The starting design was a nanobody modelled against a collagenase NC10/endostatin domain-containing protein from birds (Neognathae), sitting mainly on surface loops of the target. Binding effects described here, and the structures behind them, were computed rather than measured.

Target sequence: MGRGGQLSPDRPPCPSQRQTWVFRSKELMLRSGSSVPEGSLVYVQEGSNAFLRTPRGWSRLLVPCWEWGREGATMWLAPPNCSSALRLVALNVPLSGDMSGIRGADLQCYRQSQEARLYGTFRAFLSAPSQDLASIVKRTDRTLPIVNLKGQLLARSWSSLLQSQAGAAPRSPIYTFNGRNVLTDALWPRRLAWHGSTPRGGHAQRRDCQGWRSSGPGGGLAAPLGQGRLLAGRRHNCSEALVVLCVEVAFPYRHMW

Starting nanobody, numbered sequentially along the chain: QVQLQESGGGLVQPGGSLRLSCAASGFTSSILAMRWYRQAPGEEREFVAFIATISSSTNYADSVKGRFTISRDNGKNTLYLQMNSLKPEDTAVYFCVADLNSGSDSWGQGTQVTVSS

Co-folded model of the target and the binder:
């Protein structure tokens, strides 16, 4: 019962999280609100959801399936309902081909996700000699749908996103971390996104702005957003400032930064 | 919270050059990128050029590529637009714009550029 109870008899309980509650339904949980202390973790069997009792009521906990499978999750009677989607988000400003490499682009995805209080791990939607875009999402997560920050569908799966079966054509917005819609906002007059990838998500040789380290003459592959295939498109001059996308690939782990 | 002041506009003959300046003040650490826009009488505002504060990333409207150059003075929070080979169709009020970390933007009051013989 409770926190997996390795039953370390000397570990003091956290005062606000000493008790784990299980209800058959959300209705029963809501009716019991006055009886559930603030800070309690609550599991609802119907729908497999977890909640936190807050001063203002209840907060639903989103936990991705891979995070639930970690050692921490073995402390629960049953796993909460996992996150069933990966988020695709744009950087807050367009960038040229000089992003200081994949590492620099990934750092921007990380920093902006932290500023937006998003607790997944976001990586740049780019290919380079050091990595194929297709490989950045774990195989076990490639069947998850891809959504924007508001949960609206962008693609049915990672595979569908890469195979030019991108989900919604221009019907679903792509948002920046700070909430601007890249399909309509004046900051992106061209609505083009860098990728540097073949249609299958591999590295497109010499079409990646020298591994995303050059804003000089040369080329990088970019595709129009909101129409057609996300990995289609043609070469663009690396001096152009275009959309850079980030995709959620993992929840935070202890070794982050 | 960010204030922008443009300067350097004026009258110039076709083929001539001008350099516009935009001084940023206030909470300038919130600026992610800066842009130039222009508006001719009776027309909508038109994107001209873009520069990011983190890198040398730039972008230009097709109508000004090769003639205009956007740049920043990193130490003085000043944005520049070097305009060469000016044409009568470049006549407009030019605005400096700062794109802020909050997702909003801040606009200057504009400076008039007139290209006529």

The nanobody's CDR3 faced the target's Arg180, forming salt bridges to it through Asp99 and Asp105, while Arg35 of CDR1 brought a like charge close by. In CDR2, Phe50 lay against the target's Pro94, Leu187 and Ala241, and Ser57 and Asn59 supplied hydrogen bonds. The framework reached the target's Ala186, Pro189 and Arg190. Each candidate was built on the best design so far, the incumbent, and compared with it.

The first candidate had lysine in place of Gly103, a CDR3 residue that grazed the target's Asn178 and Arg180. It underperformed in silico and was dropped. No reliable pose emerged, but a long, positive side chain would plausibly be unwelcome beside an arginine.

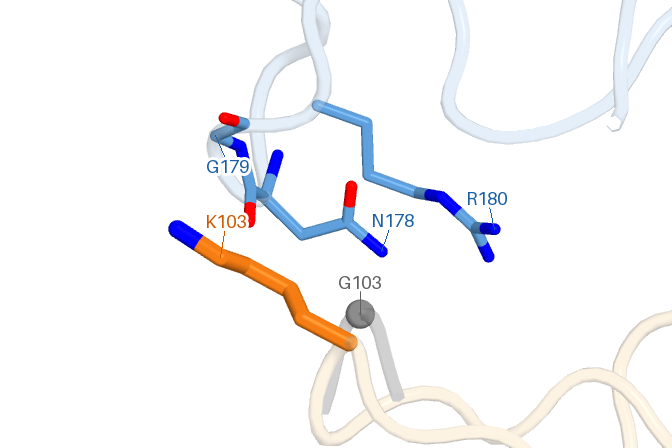
Lysine in place of Gly103, laid onto the earlier pose near the target's Asn178, Gly179 and Arg180, with the old side chain gray, the new one orange and target residues blue. Here and below, any dashes link polar atoms that lie close in one sampled model; the text goes by what most predictions agree on, which may be fewer bonds.

Two CDR3 swaps came together: glutamine in place of Asn101, whose backbone hydrogen-bonded to the target's Asn178, and serine in place of Asp105, a salt-bridge partner of Arg180. The pair was predicted to bind more tightly and became the incumbent. Gln101 kept the backbone bond and added a hydrogen bond to the target's Glu115, probably thanks to its extra length, while Ser105 held Arg180 through a hydrogen bond. The credit could not be divided, but that salt bridge was evidently dispensable in this combination.

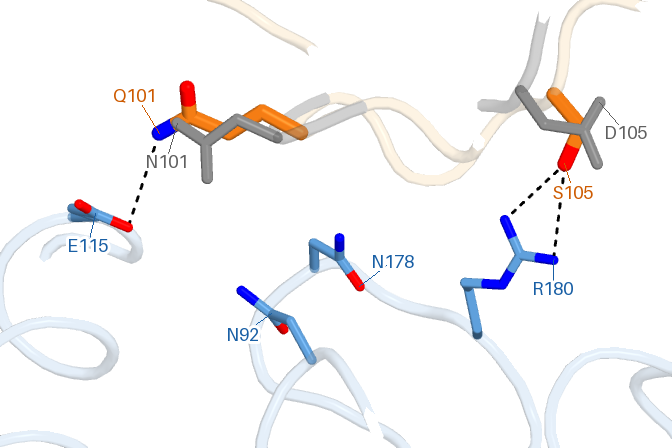
Glutamine in place of Asn101 and serine in place of Asp105, with the target's Asn92, Glu115, Asn178 and Arg180.

Next came asparagine in place of Ser57 and glycine in place of Ser104. Ser57 rested on the target's Leu95 and bonded to the Ser96 backbone, whereas Ser104 only brushed Arg180. The result was a large predicted loss, with no dependable pose. Asparagine may have fitted the CDR2 site poorly, or glycine may have loosened CDR3.

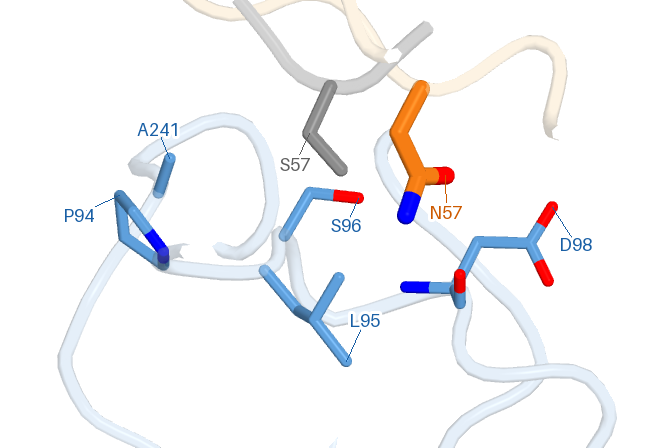
Asparagine in place of Ser57, with the target's Pro94, Leu95, Ser96, Asp98 and Ala241.

Alanine in place of Asp99 altered the CDR3 residue that paired with the target's Arg180 and lay against Leu187. This swap was expected to reduce affinity sharply. The complex could not be modelled with confidence, but the likely cost was the remaining salt bridge to Arg180, whose carboxylate may also have offset the binder's own Arg35.

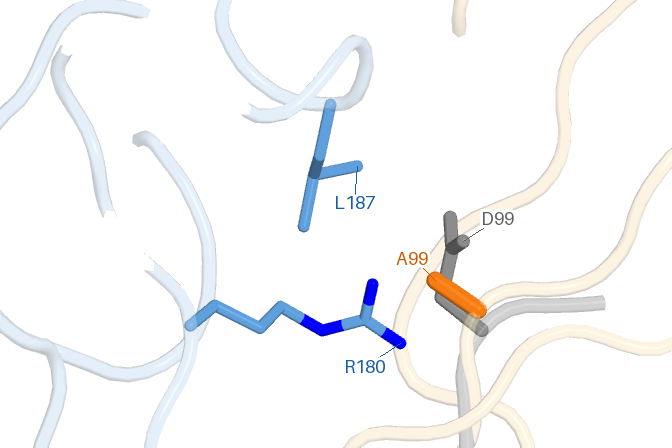
Alanine in place of Asp99, with the target's Arg180 and Leu187.

In CDR2, isoleucine was tried in place of Asn59, which touched the target's Ala241 and hydrogen-bonded to its backbone. The candidate was predicted to bind far more weakly, and its placement was uncertain. A branched hydrocarbon cannot satisfy a backbone polar group, which may have been the trouble.

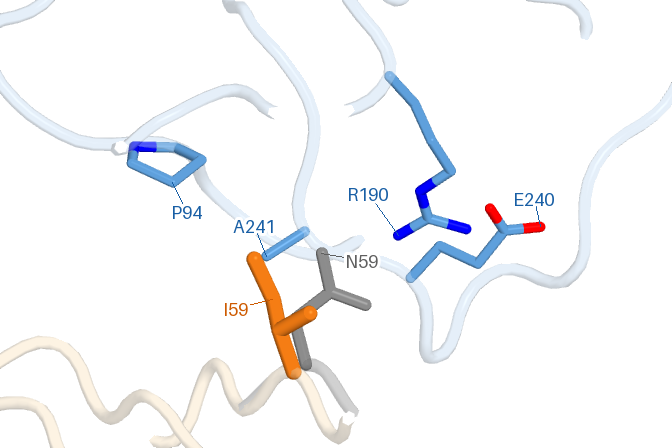
Isoleucine in place of Asn59, with the target's Pro94, Arg190, Glu240 and Ala241.

Another candidate combined leucine in place of the same Asn59 with methionine in place of Ser105, the hydrogen-bond partner of the target's Arg180. It underperformed badly in silico and found no convincing pose. Both swaps made a polar contact greasy, so either could have been responsible, though the result agreed with a preference for polarity at position 59.

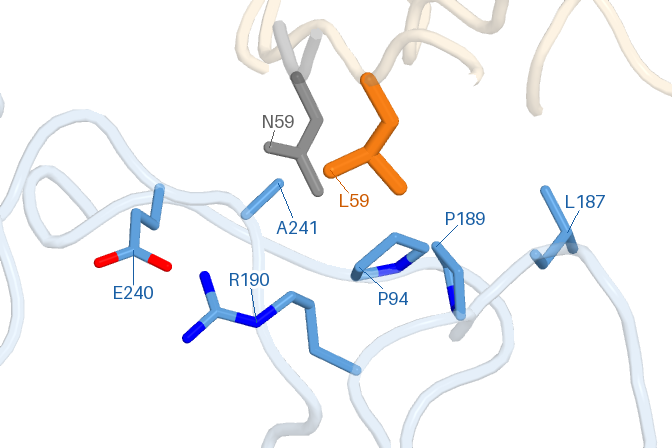
Leucine in place of Asn59, with the target's Pro94, Leu187, Pro189, Arg190, Glu240 and Ala241.

Glutamate went in place of Gly103, whose backbone by now hydrogen-bonded to the target's Arg180. The swap was predicted to be very harmful, and no trustworthy pose remained. Since both charges had fared poorly here, the better inference was that the loop needed glycine's small size or backbone freedom.

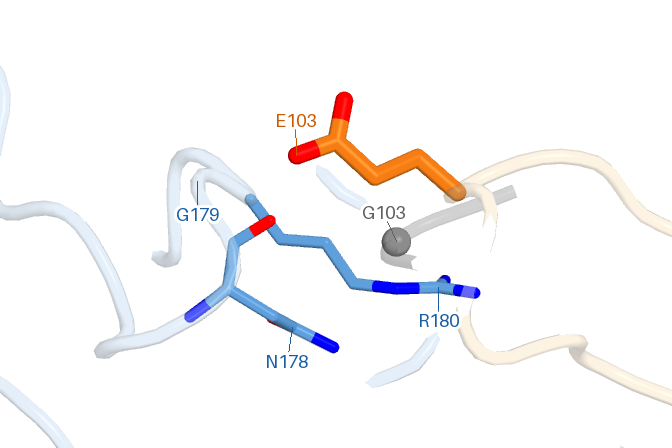
Glutamate in place of Gly103, with the target's Asn178, Gly179 and Arg180.

Valine in place of Leu32 was paired with aspartate in place of Thr58. Leu32, in CDR1, leaned on the target's Asn92 and Val93, and Thr58, in CDR2, skimmed Ser239, Glu240 and Ala241. Together they brought a large predicted loss and an unresolved pose. Valine may have been too short, or aspartate may have been repelled by Glu240.

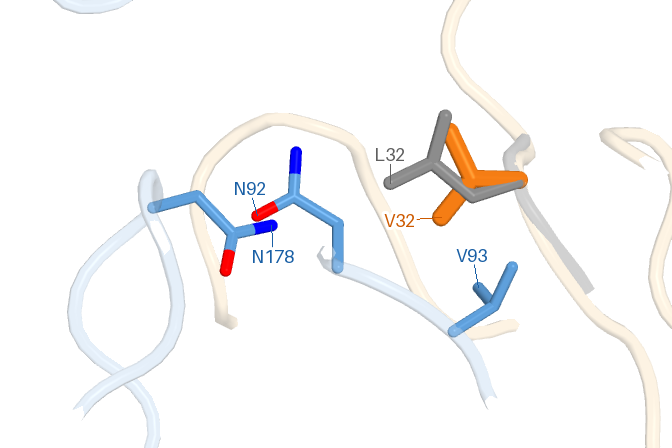
Valine in place of Leu32, laid onto the earlier pose, with the target's Asn92, Val93 and Asn178.

Threonine in place of Ser57 added a methyl group to the residue that met the target's Leu95 and the Ser96 backbone. This was predicted to be helpful, and the candidate took over as incumbent. Thr57 retained those contacts, gained a further hydrogen bond to Ser96, and packed against Ser96 and Ala241. Keeping the hydroxyl while filling more space probably explained the gain. Elsewhere, the binder's Tyr37 and Asn59 lost their bonds to the target backbone, and its Phe47 left Pro189, so Asn59's hydrogen bond was not the whole explanation for that residue's sensitivity.

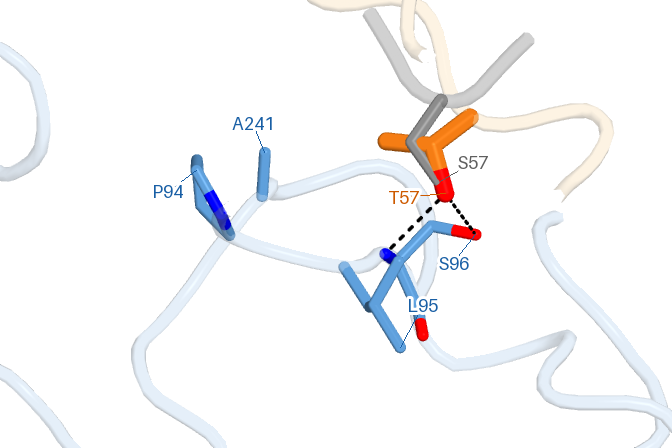
Threonine in place of Ser57, with the target's Pro94, Leu95, Ser96 and Ala241.

Neighbouring CDR2 positions then received leucine in place of Ile54, which sat on the target's Val93 and Leu95, and aspartate in place of Ser55, which lightly touched Leu95 and Asp98. The candidate was expected to reduce affinity greatly and could not be placed reliably. A carboxylate near Asp98 was one suspect, and altered packing at position 54 was another.

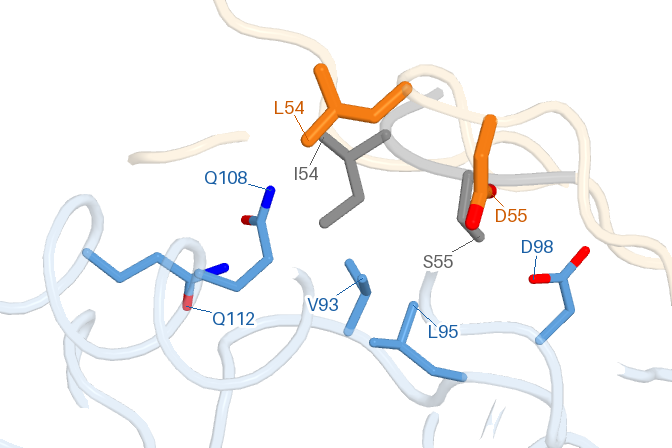
Leucine in place of Ile54 and aspartate in place of Ser55, laid onto the earlier pose, with the target's Val93, Leu95, Asp98, Gln108 and Gln112.

Threonine in place of Arg35 removed a positive charge from beside the target's Arg180 and shortened a side chain that lay on Leu187. Binding was predicted to be much weaker, with no settled pose. The arginine's packing, or its support of nearby CDR3 residues, apparently outweighed any repulsion.

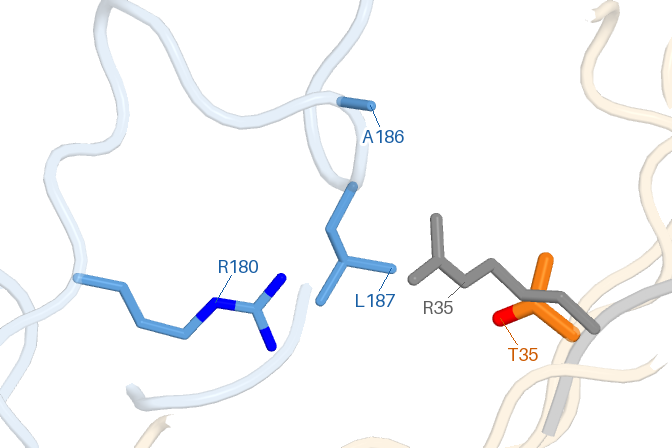
Threonine in place of Arg35, with the target's Arg180, Ala186 and Leu187.

Isoleucine was then put in place of both Leu32, against the target's Asn92 and Val93, and Leu100, at the fringe of Asn178. The pair was predicted to be harmless but no improvement, so the incumbent stayed. Both isoleucines made the same contacts as before, and the binder's Tyr37 regained its bond to the Ala186 backbone. These sites seemed to tolerate a change of branching at equal size.

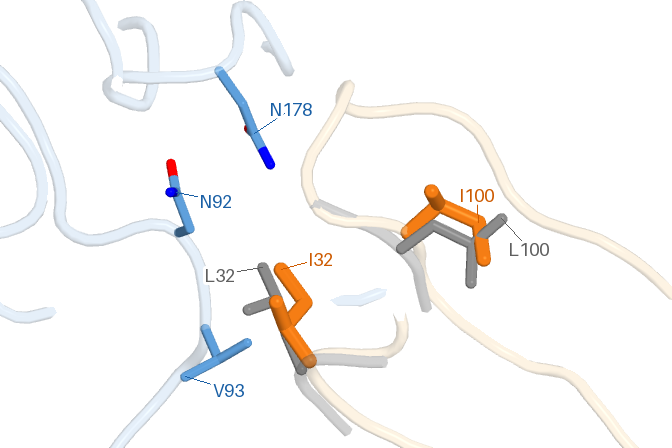
Isoleucine in place of Leu32 and Leu100, with the target's Asn92, Val93 and Asn178.

Phenylalanine in place of Ser55 put a ring where there had been only glancing contact with the target's Leu95 and Asp98. The candidate outperformed the incumbent by a wide margin in silico and replaced it. Phe55 packed against the target's Leu95 and Met99 and reached Gly104 and Gln108 in a helix. It probably filled a largely hydrophobic hollow that serine had left empty, with the target's glycine making room. That appeared to more than repay Thr57's loss of its Ser96 backbone bond and Ala241 contact.

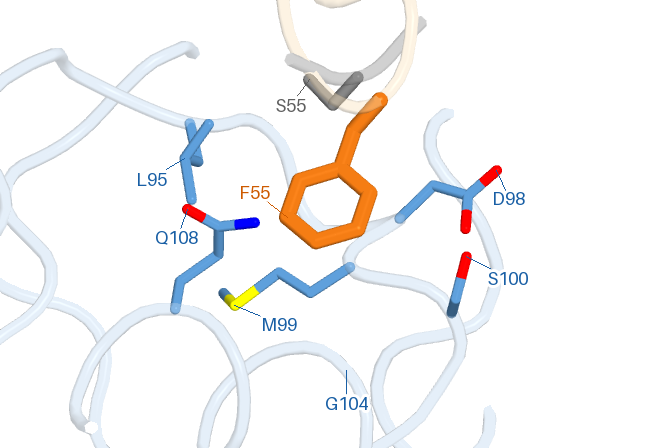
Phenylalanine in place of Ser55, with the target's Leu95, Asp98, Met99, Ser100, Gly104 and Gln108.

Asparagine was tried in place of Arg35, which still lay on the target's Leu187 near Arg180. This gave a large predicted loss. Asn35 scarcely reached Leu187, and the binder's Gly103 and Ser105 both lost their hydrogen bonds to Arg180. Taken with the threonine result, this suggested that the long arginine both covered Leu187 and helped hold CDR3 in position.

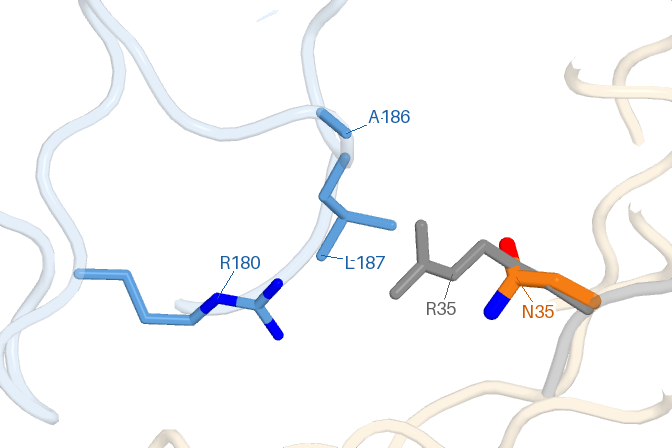
Asparagine in place of Arg35, with the target's Arg180, Ala186 and Leu187.

Tyrosine in place of Asp99 changed the residue that bridged to the target's Arg180 and touched Leu187. The candidate was predicted to bind more weakly and was set aside. Tyr99 kept the Leu187 contact but lost the salt bridge. The binder's Arg35 no longer lay close to Arg180 and bonded to the backbone of Ala186 and Leu187, while Phe50 picked up Ala241. As with alanine, the missing carboxylate was the likely cost, and the new contacts did not cover it.

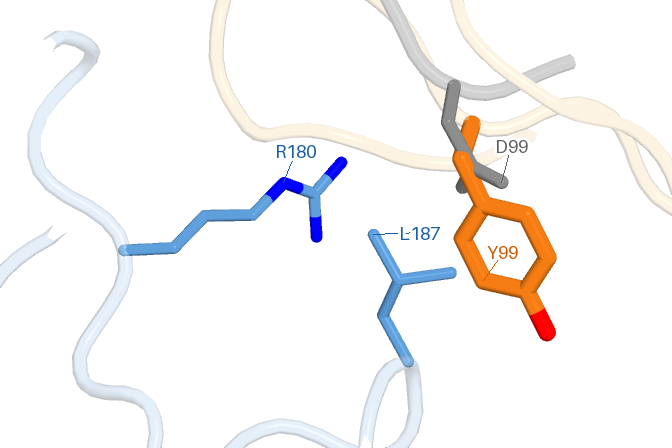
Tyrosine in place of Asp99, with the target's Arg180 and Leu187.

The best design overall therefore carried Phe55, Thr57, Gln101 and Ser105. It had a confidently modelled interface and was predicted to bind far more tightly than the start.

Final sequence: QVQLQESGGGLVQPGGSLRLSCAASGFTSSILAMRWYRQAPGEEREFVAFIATIFSTTNYADSVKGRFTISRDNGKNTLYLQMNSLKPEDTAVYFCVADLQSGSSSWGQGTQVTVSS

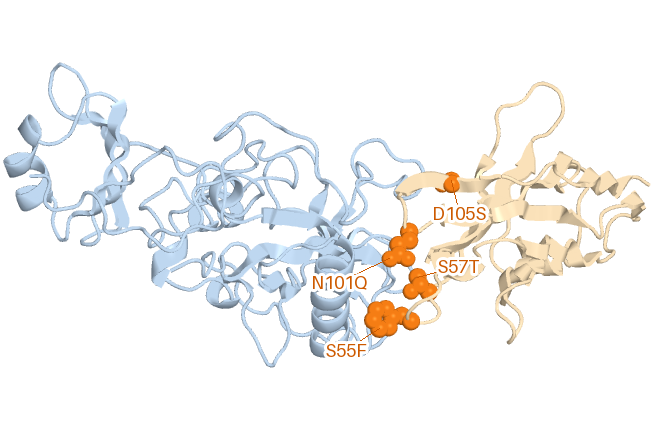
The whole final complex, with the target pale blue, the binder pale orange and the side chains that differ from the start as orange spheres.

For this target, the predictions favored hydrophobic packing from CDR2 and a polar grip from CDR3. The patch around the target's Leu95 and Met99 suited an aromatic ring at binder position 55, flanked by Ile54 and a small hydroxyl-bearing residue, preferably threonine, at 57. Phe50 covered the target's Pro94 and Leu187, and a leucine-sized residue served at 32. The target's Arg180 was best met by the binder's Asp99, Gly103 and Ser105, with Gln101 reaching Glu115. The predictions argued against shortening Arg35 despite its awkward-looking charge, removing the acid at 99, putting a charged side chain at 103, or making Asn59 aliphatic. Acids at 55 and 58, close to the target's own acidic residues, were also suspect, though neither was tested alone.